Scientist: The target is a restriction endonuclease type IV Mrr domain-containing protein from Gammaproteobacteria: MVLVEVKKTPAKTGLNTVEDFQEKVEAYRRLFPEKTILPAVLSLGGFTKEAKPFCDAQGIAIAEQIEHY

The starting antibody Fv, numbered sequentially along each chain, is: VH: EVKLDETGGGLVQPGRPMKLSCVASGFELKNYLMNWVRQSPEKGLEWVAQILSLSFGAETYYSDSVKGRFTISRDDSKSSVYLQMNNLRVEDMGIYYCTGGRGEHDYWGQGTSVTVSS VL: DVVMTQTPLSLPVSLGDQASISCRSSQSDSSSNGNYFLRWYLQKPGQSPKVLIYKASNRFSGVPDRFSGSGSGTDFTLKISRVEAEDLGVYFCSQMHNAEITFGGGTKLEIK

A model of the two together, with the target as the first chain:
Amino acid sequence: MVLVEVKKTPAKTGLNTVEDFQEKVEAYRRLFPEKTILPAVLSLGGFTKEAKPFCDAQGIAIAEQIEHY
Amino acid sequence: EVKLDETGGGLVQPGRPMKLSCVASGFELKNYLMNWVRQSPEKGLEWVAQILSLSFGAETYYSDSVKGRFTISRDDSKSSVYLQMNNLRVEDMGIYYCTGGRGEHDYWGQGTSVTVSS
Amino acid sequence: DVVMTQTPLSLPVSLGDQASISCRSSQSDSSSNGNYFLRWYLQKPGQSPKVLIYKASNRFSGVPDRFSGSGSGTDFTLKISRVEAEDLGVYFCSQMHNAEITFGGGTKLEIK
């Protein structure tokens, strides 16, 4: 199961945004404990210096631009 | 079994350099951000430096007390994290732990002792 | 800068007693619930710290249920309902602000 948050604005994604996303991930894990959750945040504007380490520590995948493949 | 083994500590004179190593086993180090944390009787536990995982660009962060003097690095092909300490001061003395985690995992090594004395 | 203050500095107990340790931060936890980054550690003599509690109240795997944590914002508490010999040592809280980790000064739990 993949949970994705997409931020299309040029502003950097900050700590509050990724914390709120992680709370949603944890809520989903409590509801569906047998599912493997793969969280990701896609931010066109990138991430602040506080948000990036938070995502790394939580196992949230990040991308700073959306590419077609 | 997860294990973090710190080495490289010892006695050093003020102003001299020292390099610490941390070898990881039992998990894929490349997926983890890692920290150095030191402990002294005078100051207790102090965070020193952090390095992000490779997929996060291995970006580095430092406490104000060590900026410009210490460098954290990683070599994931050797399952290792390093701390290069330059211009050591008496205030840097203590036990240095390699630590890291992901999600609800939290790993600490046993520490390596650094004594800074003239 | 952030200061984490633990009280008491030393807590003498008899085995079987309840123990209560306080941690106060000079700056509120920045998480939505005010507790996401608050952790408790136990360091036994001659050992490295071992994590007990994360998110202020969640026990790590293998941590006995006699350990309970609570609090949010700036004030946090760790309680041990019935102290056992293996619980003796120094307890630390920690919190993260602005990508920096700060530790409390420690509380030594020891026999009267």

Colleague: The structures are computed, so every effect on binding is a prediction rather than a measurement.

Scientist: What does VL N98G do?

Colleague: It gives a better predicted binder and becomes the working design. The asparagine only grazes target E50, and glycine grazes E50 and P53. VL Y36 gains packing on target E23, so the benefit may be indirect.

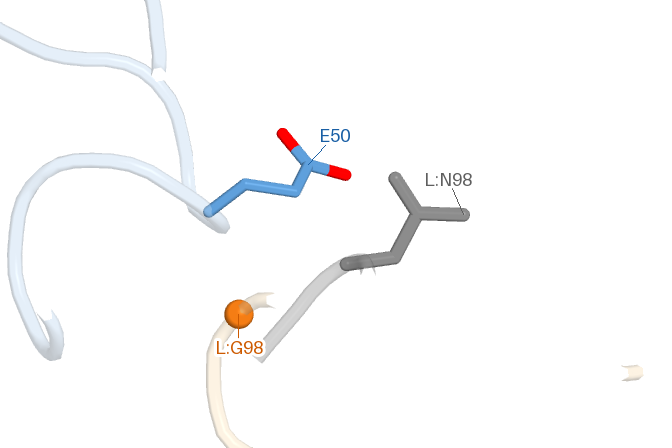
VL N98G near E50, old binder overlaid on the new pose, with the old side chain gray, the new orange and target residues blue. Throughout, dashed lines are the polar contacts of just the one model drawn; the text follows the consensus of the predictions, so the two can differ.

Scientist: And VH G103R/VL S32K?

Colleague: That variant ranks lower. The arginine keeps glycine's backbone hydrogen bond to target A57 but packs against the like-charged R29. The lysine forms salt bridges with target D20 and E23, while VL K55 loses its bridge to target E26. Those changes may outweigh the gains, though neither substitution is isolated.

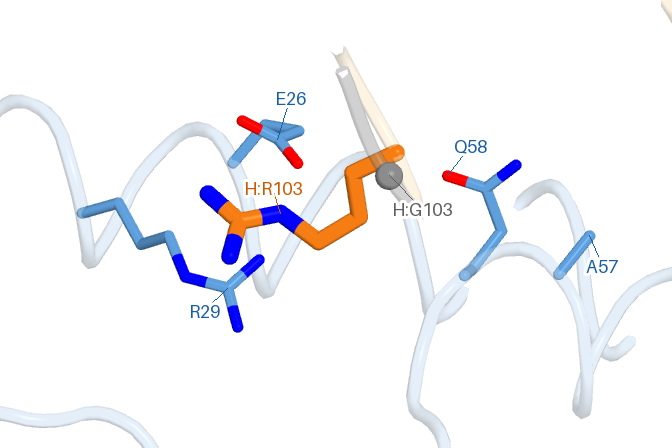
VH G103R with target E26, R29, A57 and Q58.

Scientist: What about VH F56N?

Colleague: Predicted binding is weaker. Phenylalanine packs on target K52, C55, D56 and I62. Asparagine hydrogen-bonds to D56 and the backbone of I60 and I62, but gives up K52 and C55. Here the polar bonds apparently don't repay the lost packing.

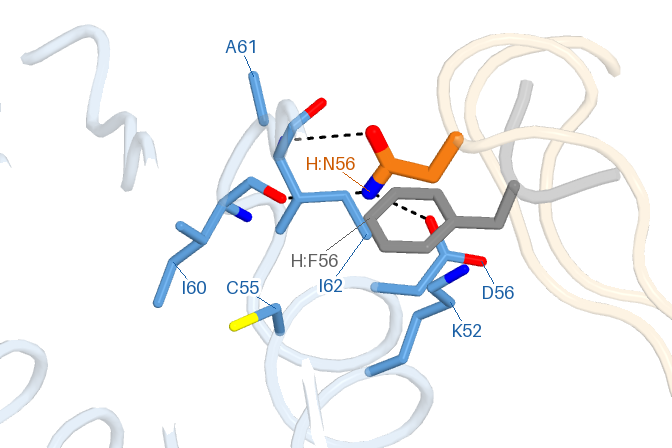
VH F56N with target K52, C55, D56, I60 and I62.

Scientist: How does VH G101L/VH G103R/VL F37L fare?

Colleague: It ranks higher, and all three carry forward. VH L101 packs on target A57, where glycine has no steady contact. VL L37 keeps target F54 but releases A57 and Q58, and VH R103 again sits near target R29. Covering A57 from a new position may help, but the credit can't be divided.

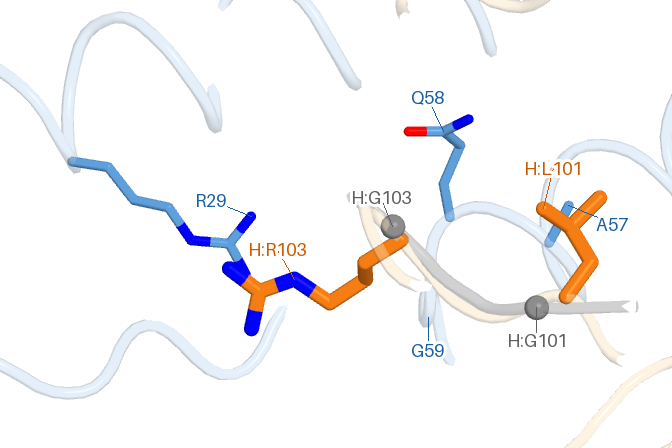
VH G103R/VH G101L with target R29, A57, Q58 and G59.

Scientist: Suppose we now add VH F56N/VL S32K?

Colleague: Predicted binding is stronger, making this the working design. The asparagine again bonds to target D56 and the I60 and I62 backbone. The lysine replaces a marginal contact with packing on target N16, a backbone hydrogen bond to E19 and a salt bridge to D20. Both substitutions appeared in lower-ranking variants, so their value seems to depend on context.

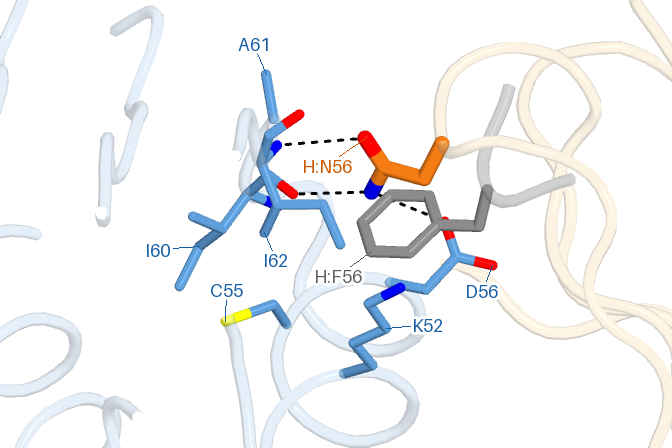
VH F56N with target D56, I60, A61 and I62.

Scientist: What happens with VH L52N?

Colleague: It is a far poorer predicted binder. Leucine lies against target K52, P53 and D56, whereas asparagine retains only D56. This stretch of helix probably needs a nonpolar partner.

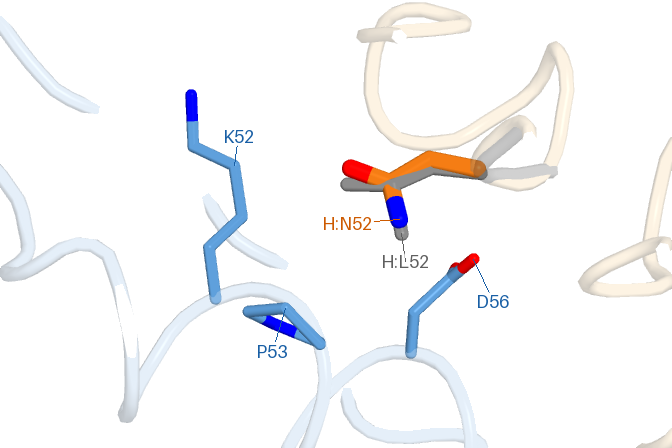
VH L52N with target K52, P53 and D56.

Scientist: And VH S53L/VH R103L?

Colleague: The variant ranks far lower. VH L53 loses serine's side-chain hydrogen bond to target D56, and VH N56 loses its bonds to the target backbone. VH L103 keeps its contacts with target A57 and Q58 and removes the charge near R29, so I suspect position 53.

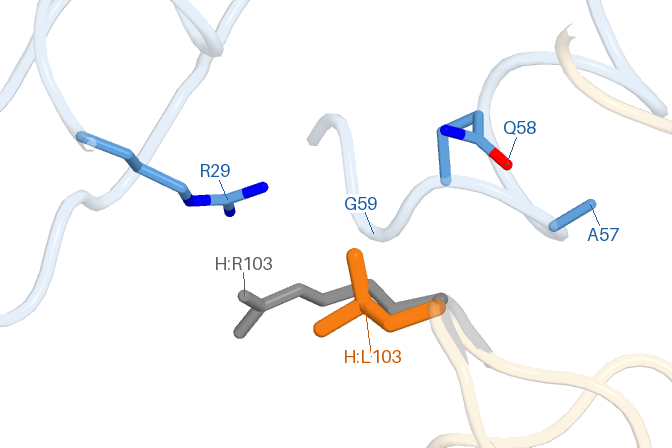
VH R103L with target R29, A57, Q58 and G59.

Scientist: Does VH H105F change anything?

Colleague: Predicted binding is weaker, although neither residue steadily touches the target. VH L33 loses target P53 and VL Y36 loses target E19, hinting at an indirect effect.

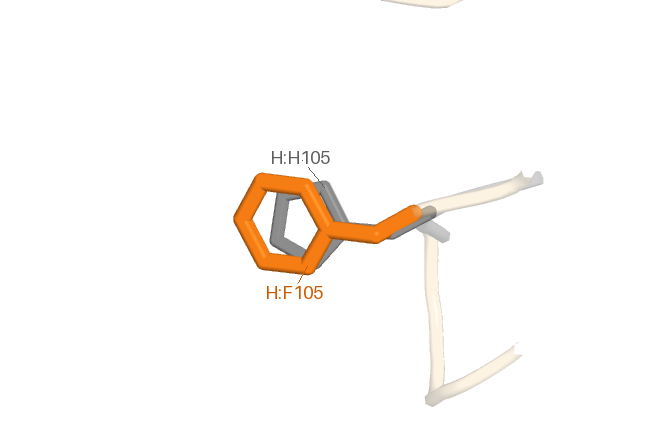
VH H105F, with no target residue close enough to draw.

Scientist: What about VH N56S?

Colleague: It ranks lower. Serine keeps the hydrogen bond to target D56 and packs on I62, but is probably too short to bond with the I60 and I62 backbone as the amide does.

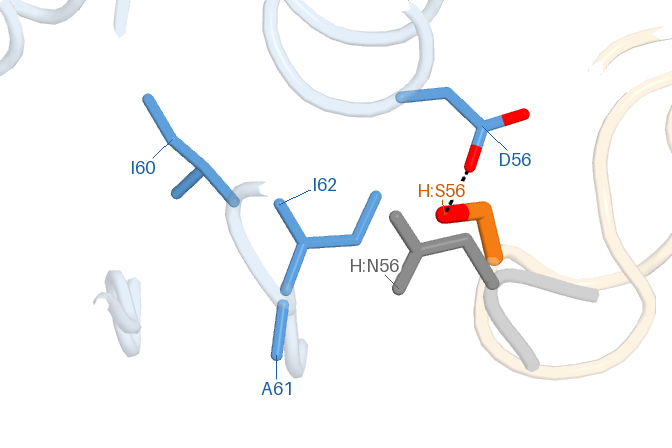
VH N56S with target D56, I60, A61 and I62.

Scientist: How about VL Y36L/VL A99M?

Colleague: That makes a poorer predicted binder. Tyrosine spans target E19, Q22, E23, E26 and F54, while leucine reaches only F54. Methionine packs on target K49 and P53, where alanine barely reaches P53, but that seemingly cannot replace the ring's broad coverage.

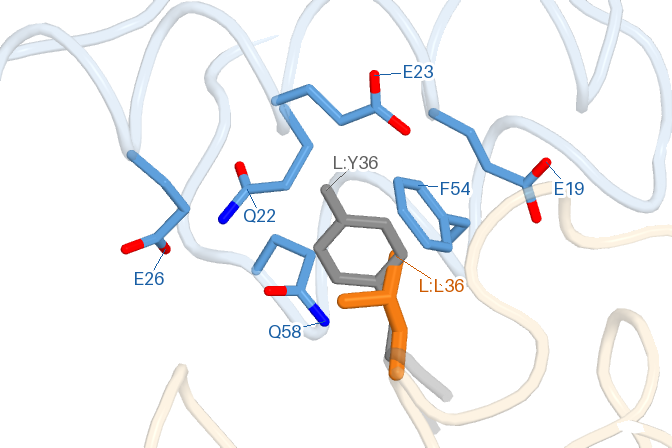
VL Y36L with target E19, Q22, E23, E26 and F54.

Scientist: And VH L54K/VH N56S/VL K32R?

Colleague: This ranks lower. VH position 54 has no steady contact either way, and the serine again lacks the bonds to the target backbone. The arginine keeps the bridge to target D20 but drops N16 and E19. VH N56S ranks lower alone, so it may be explanation enough.

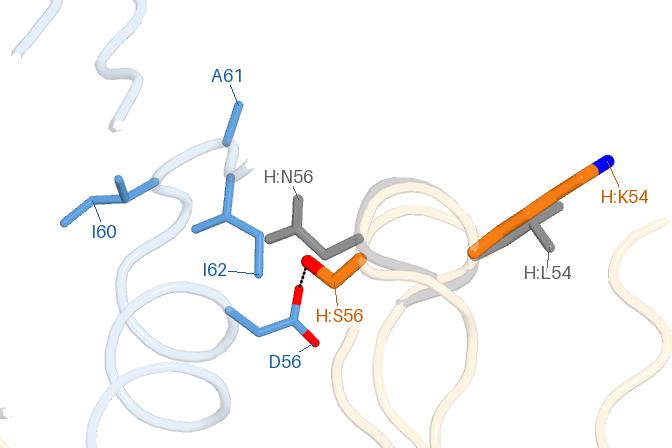
VH N56S/VH L54K with target D56, I60, A61 and I62.

Scientist: What comes of VH L52K/VH L101M?

Colleague: Predicted binding is far weaker, and no reliable pose emerges. The original leucines pack on target K52, P53, D56 and A57. A lysine beside target K52 could bring repulsion and spoil that packing, but the methionine may contribute too.

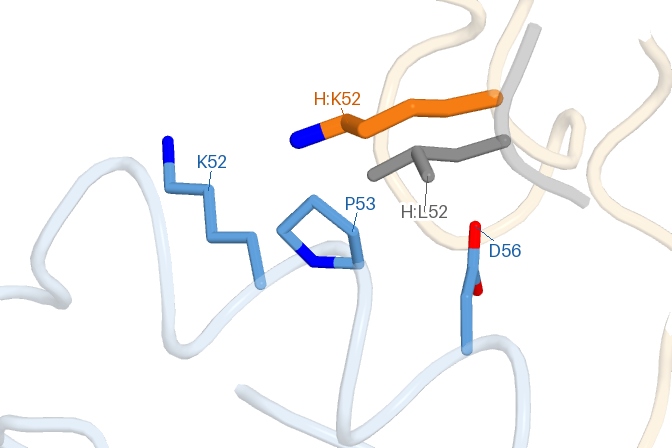
VH L52K with target K52, P53 and D56.

Scientist: What about VL K32R/VL N33S?

Colleague: It ranks about the same and isn't kept. Arginine bridges to target E19 and E23 as well as D20, and serine hydrogen-bonds to E19, which asparagine only brushes. VL Y36 loses its packing on E19 and E23, perhaps cancelling the gain.

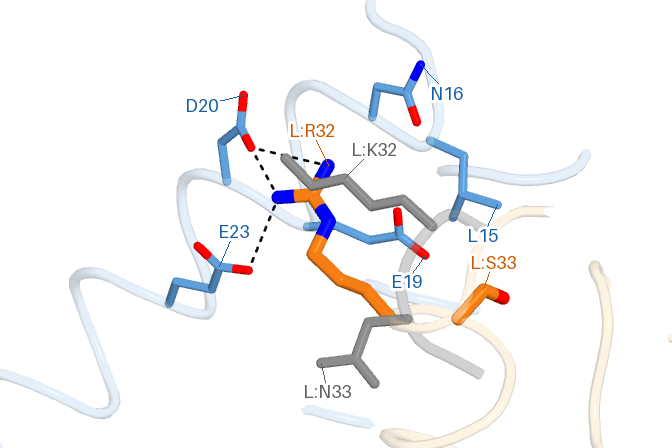
VL K32R/VL N33S with target E19, D20 and E23, old binder overlaid on the new pose.

Scientist: And VL N33S alone?

Colleague: Predicted binding is essentially unchanged, so the working design stays. Serine again bonds to target E19, and VL K32 gains a bridge to target E23, while VL Y36 loses E19. With this serine present, lysine and arginine look interchangeable at VL position 32.

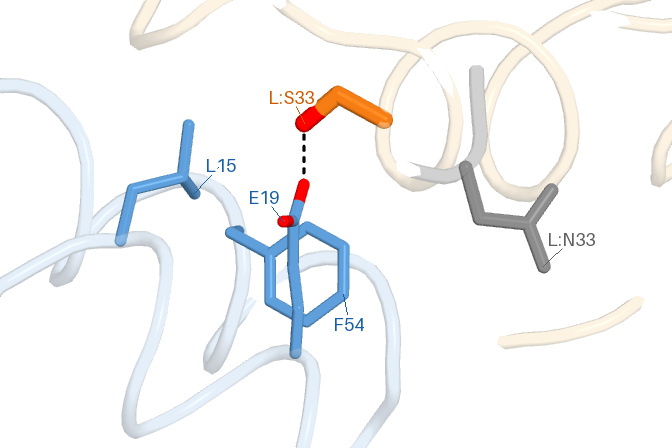
VL N33S with target L15, E19 and F54, old binder overlaid on the new pose.

Scientist: How does VH Q50V/VL S31N do?

Colleague: It is a poorer predicted binder. Valine loses glutamine's faint contact with target P53, and VH L33 also leaves P53. Asparagine gives up serine's hydrogen bond to target E19, though VL S30 picks one up. Either substitution could be responsible.

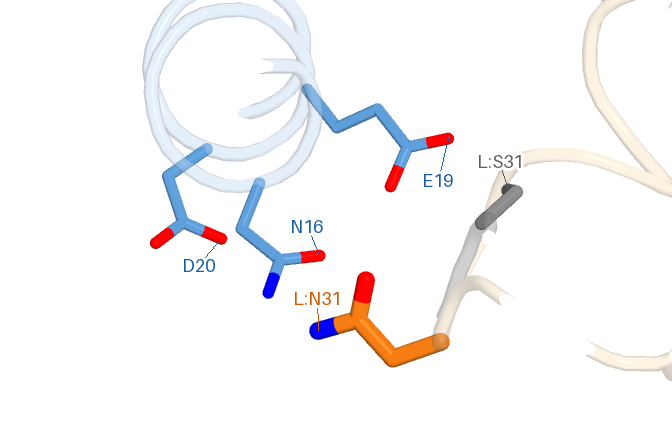
VL S31N with target N16, E19 and D20, old binder overlaid on the new pose.

Scientist: What does VH S53Y do?

Colleague: It ranks far lower, with no dependable pose. Serine bonds to target D56 through both backbone and hydroxyl. Tyrosine's hydroxyl sits beyond a bulky ring, which probably cannot fit there.

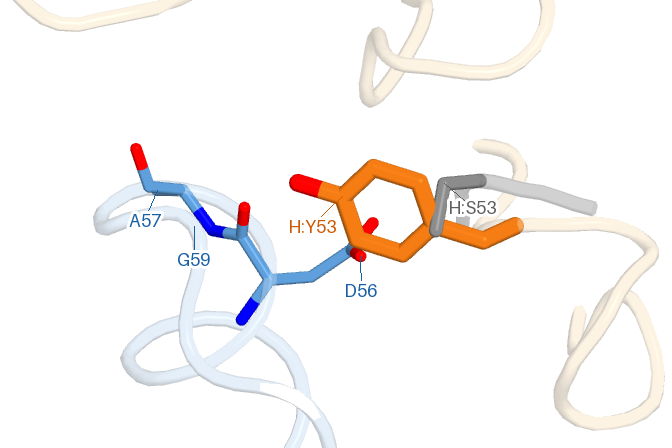
VH S53Y with target D56, A57 and G59, the variant overlaid on the earlier pose.

Scientist: And VH S53I/VH R103Y?

Colleague: Predicted binding is far weaker. Tyrosine replaces the like-charge pairing with a hydrogen bond to target R29. But isoleucine loses the side-chain bond to target D56, and VH N56 again loses the target backbone. The resemblance to VH S53L points toward position 53.

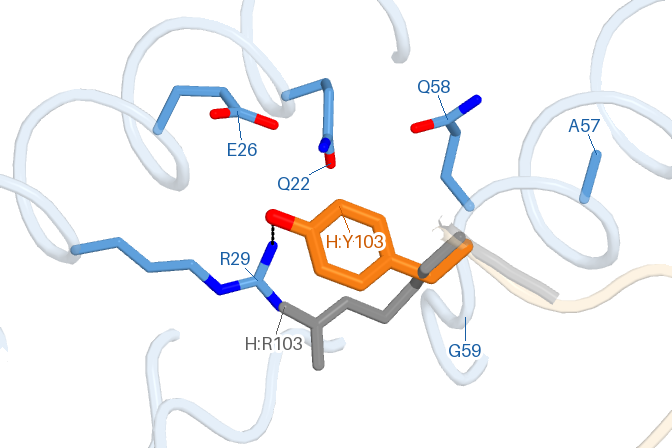
VH R103Y with target R29, A57 and Q58.

Scientist: What about VH N56I?

Colleague: It ranks lower. Isoleucine packs on target C55, D56 and I62 but cannot make the amide's hydrogen bonds, which apparently matter in this background.

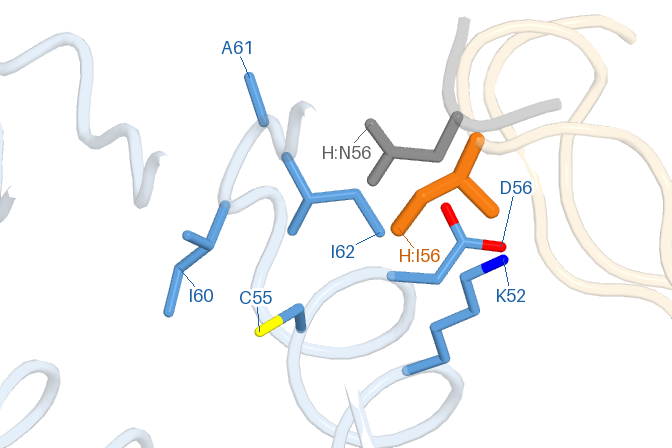
VH N56I with target C55, D56, I60 and I62.

Scientist: Which design is best overall?

Colleague: The one carrying VH F56N/G101L/G103R and VL S32K/F37L/N98G, a far better predicted binder than the start, with a confidently modelled interface: VH: EVKLDETGGGLVQPGRPMKLSCVASGFELKNYLMNWVRQSPEKGLEWVAQILSLSNGAETYYSDSVKGRFTISRDDSKSSVYLQMNNLRVEDMGIYYCTGLRREHDYWGQGTSVTVSS VL: DVVMTQTPLSLPVSLGDQASISCRSSQSDSSKNGNYLLRWYLQKPGQSPKVLIYKASNRFSGVPDRFSGSGSGTDFTLKISRVEAEDLGVYFCSQMHGAEITFGGGTKLEIK

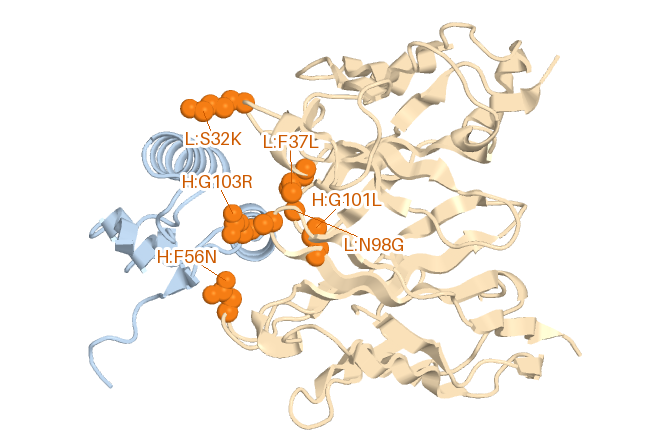
The final complex, target pale blue and binder pale orange, with changed side chains as orange spheres.

Scientist: So what does this target want from a binder?

Colleague: The predictions favor nonpolar cover over the target helix from K52 to A57, supplied by VH L33, L52, Y61 and L101 and VL L37 and M96. Target D56 favors a small hydrogen-bonding partner, VH S53. In the final background, asparagine suits VH position 56, reaching the target's I60 and I62 backbone.

Along the acidic helix, they favor the broad ring of VL Y36, with VL S31 bonding to target E19 and positive side chains at VL 32 and 55 meeting target D20 and E26. Extra polar contacts there bring no clear predicted gain. Above all, avoid bulk at VH 53 and polar or charged replacements for VH L52.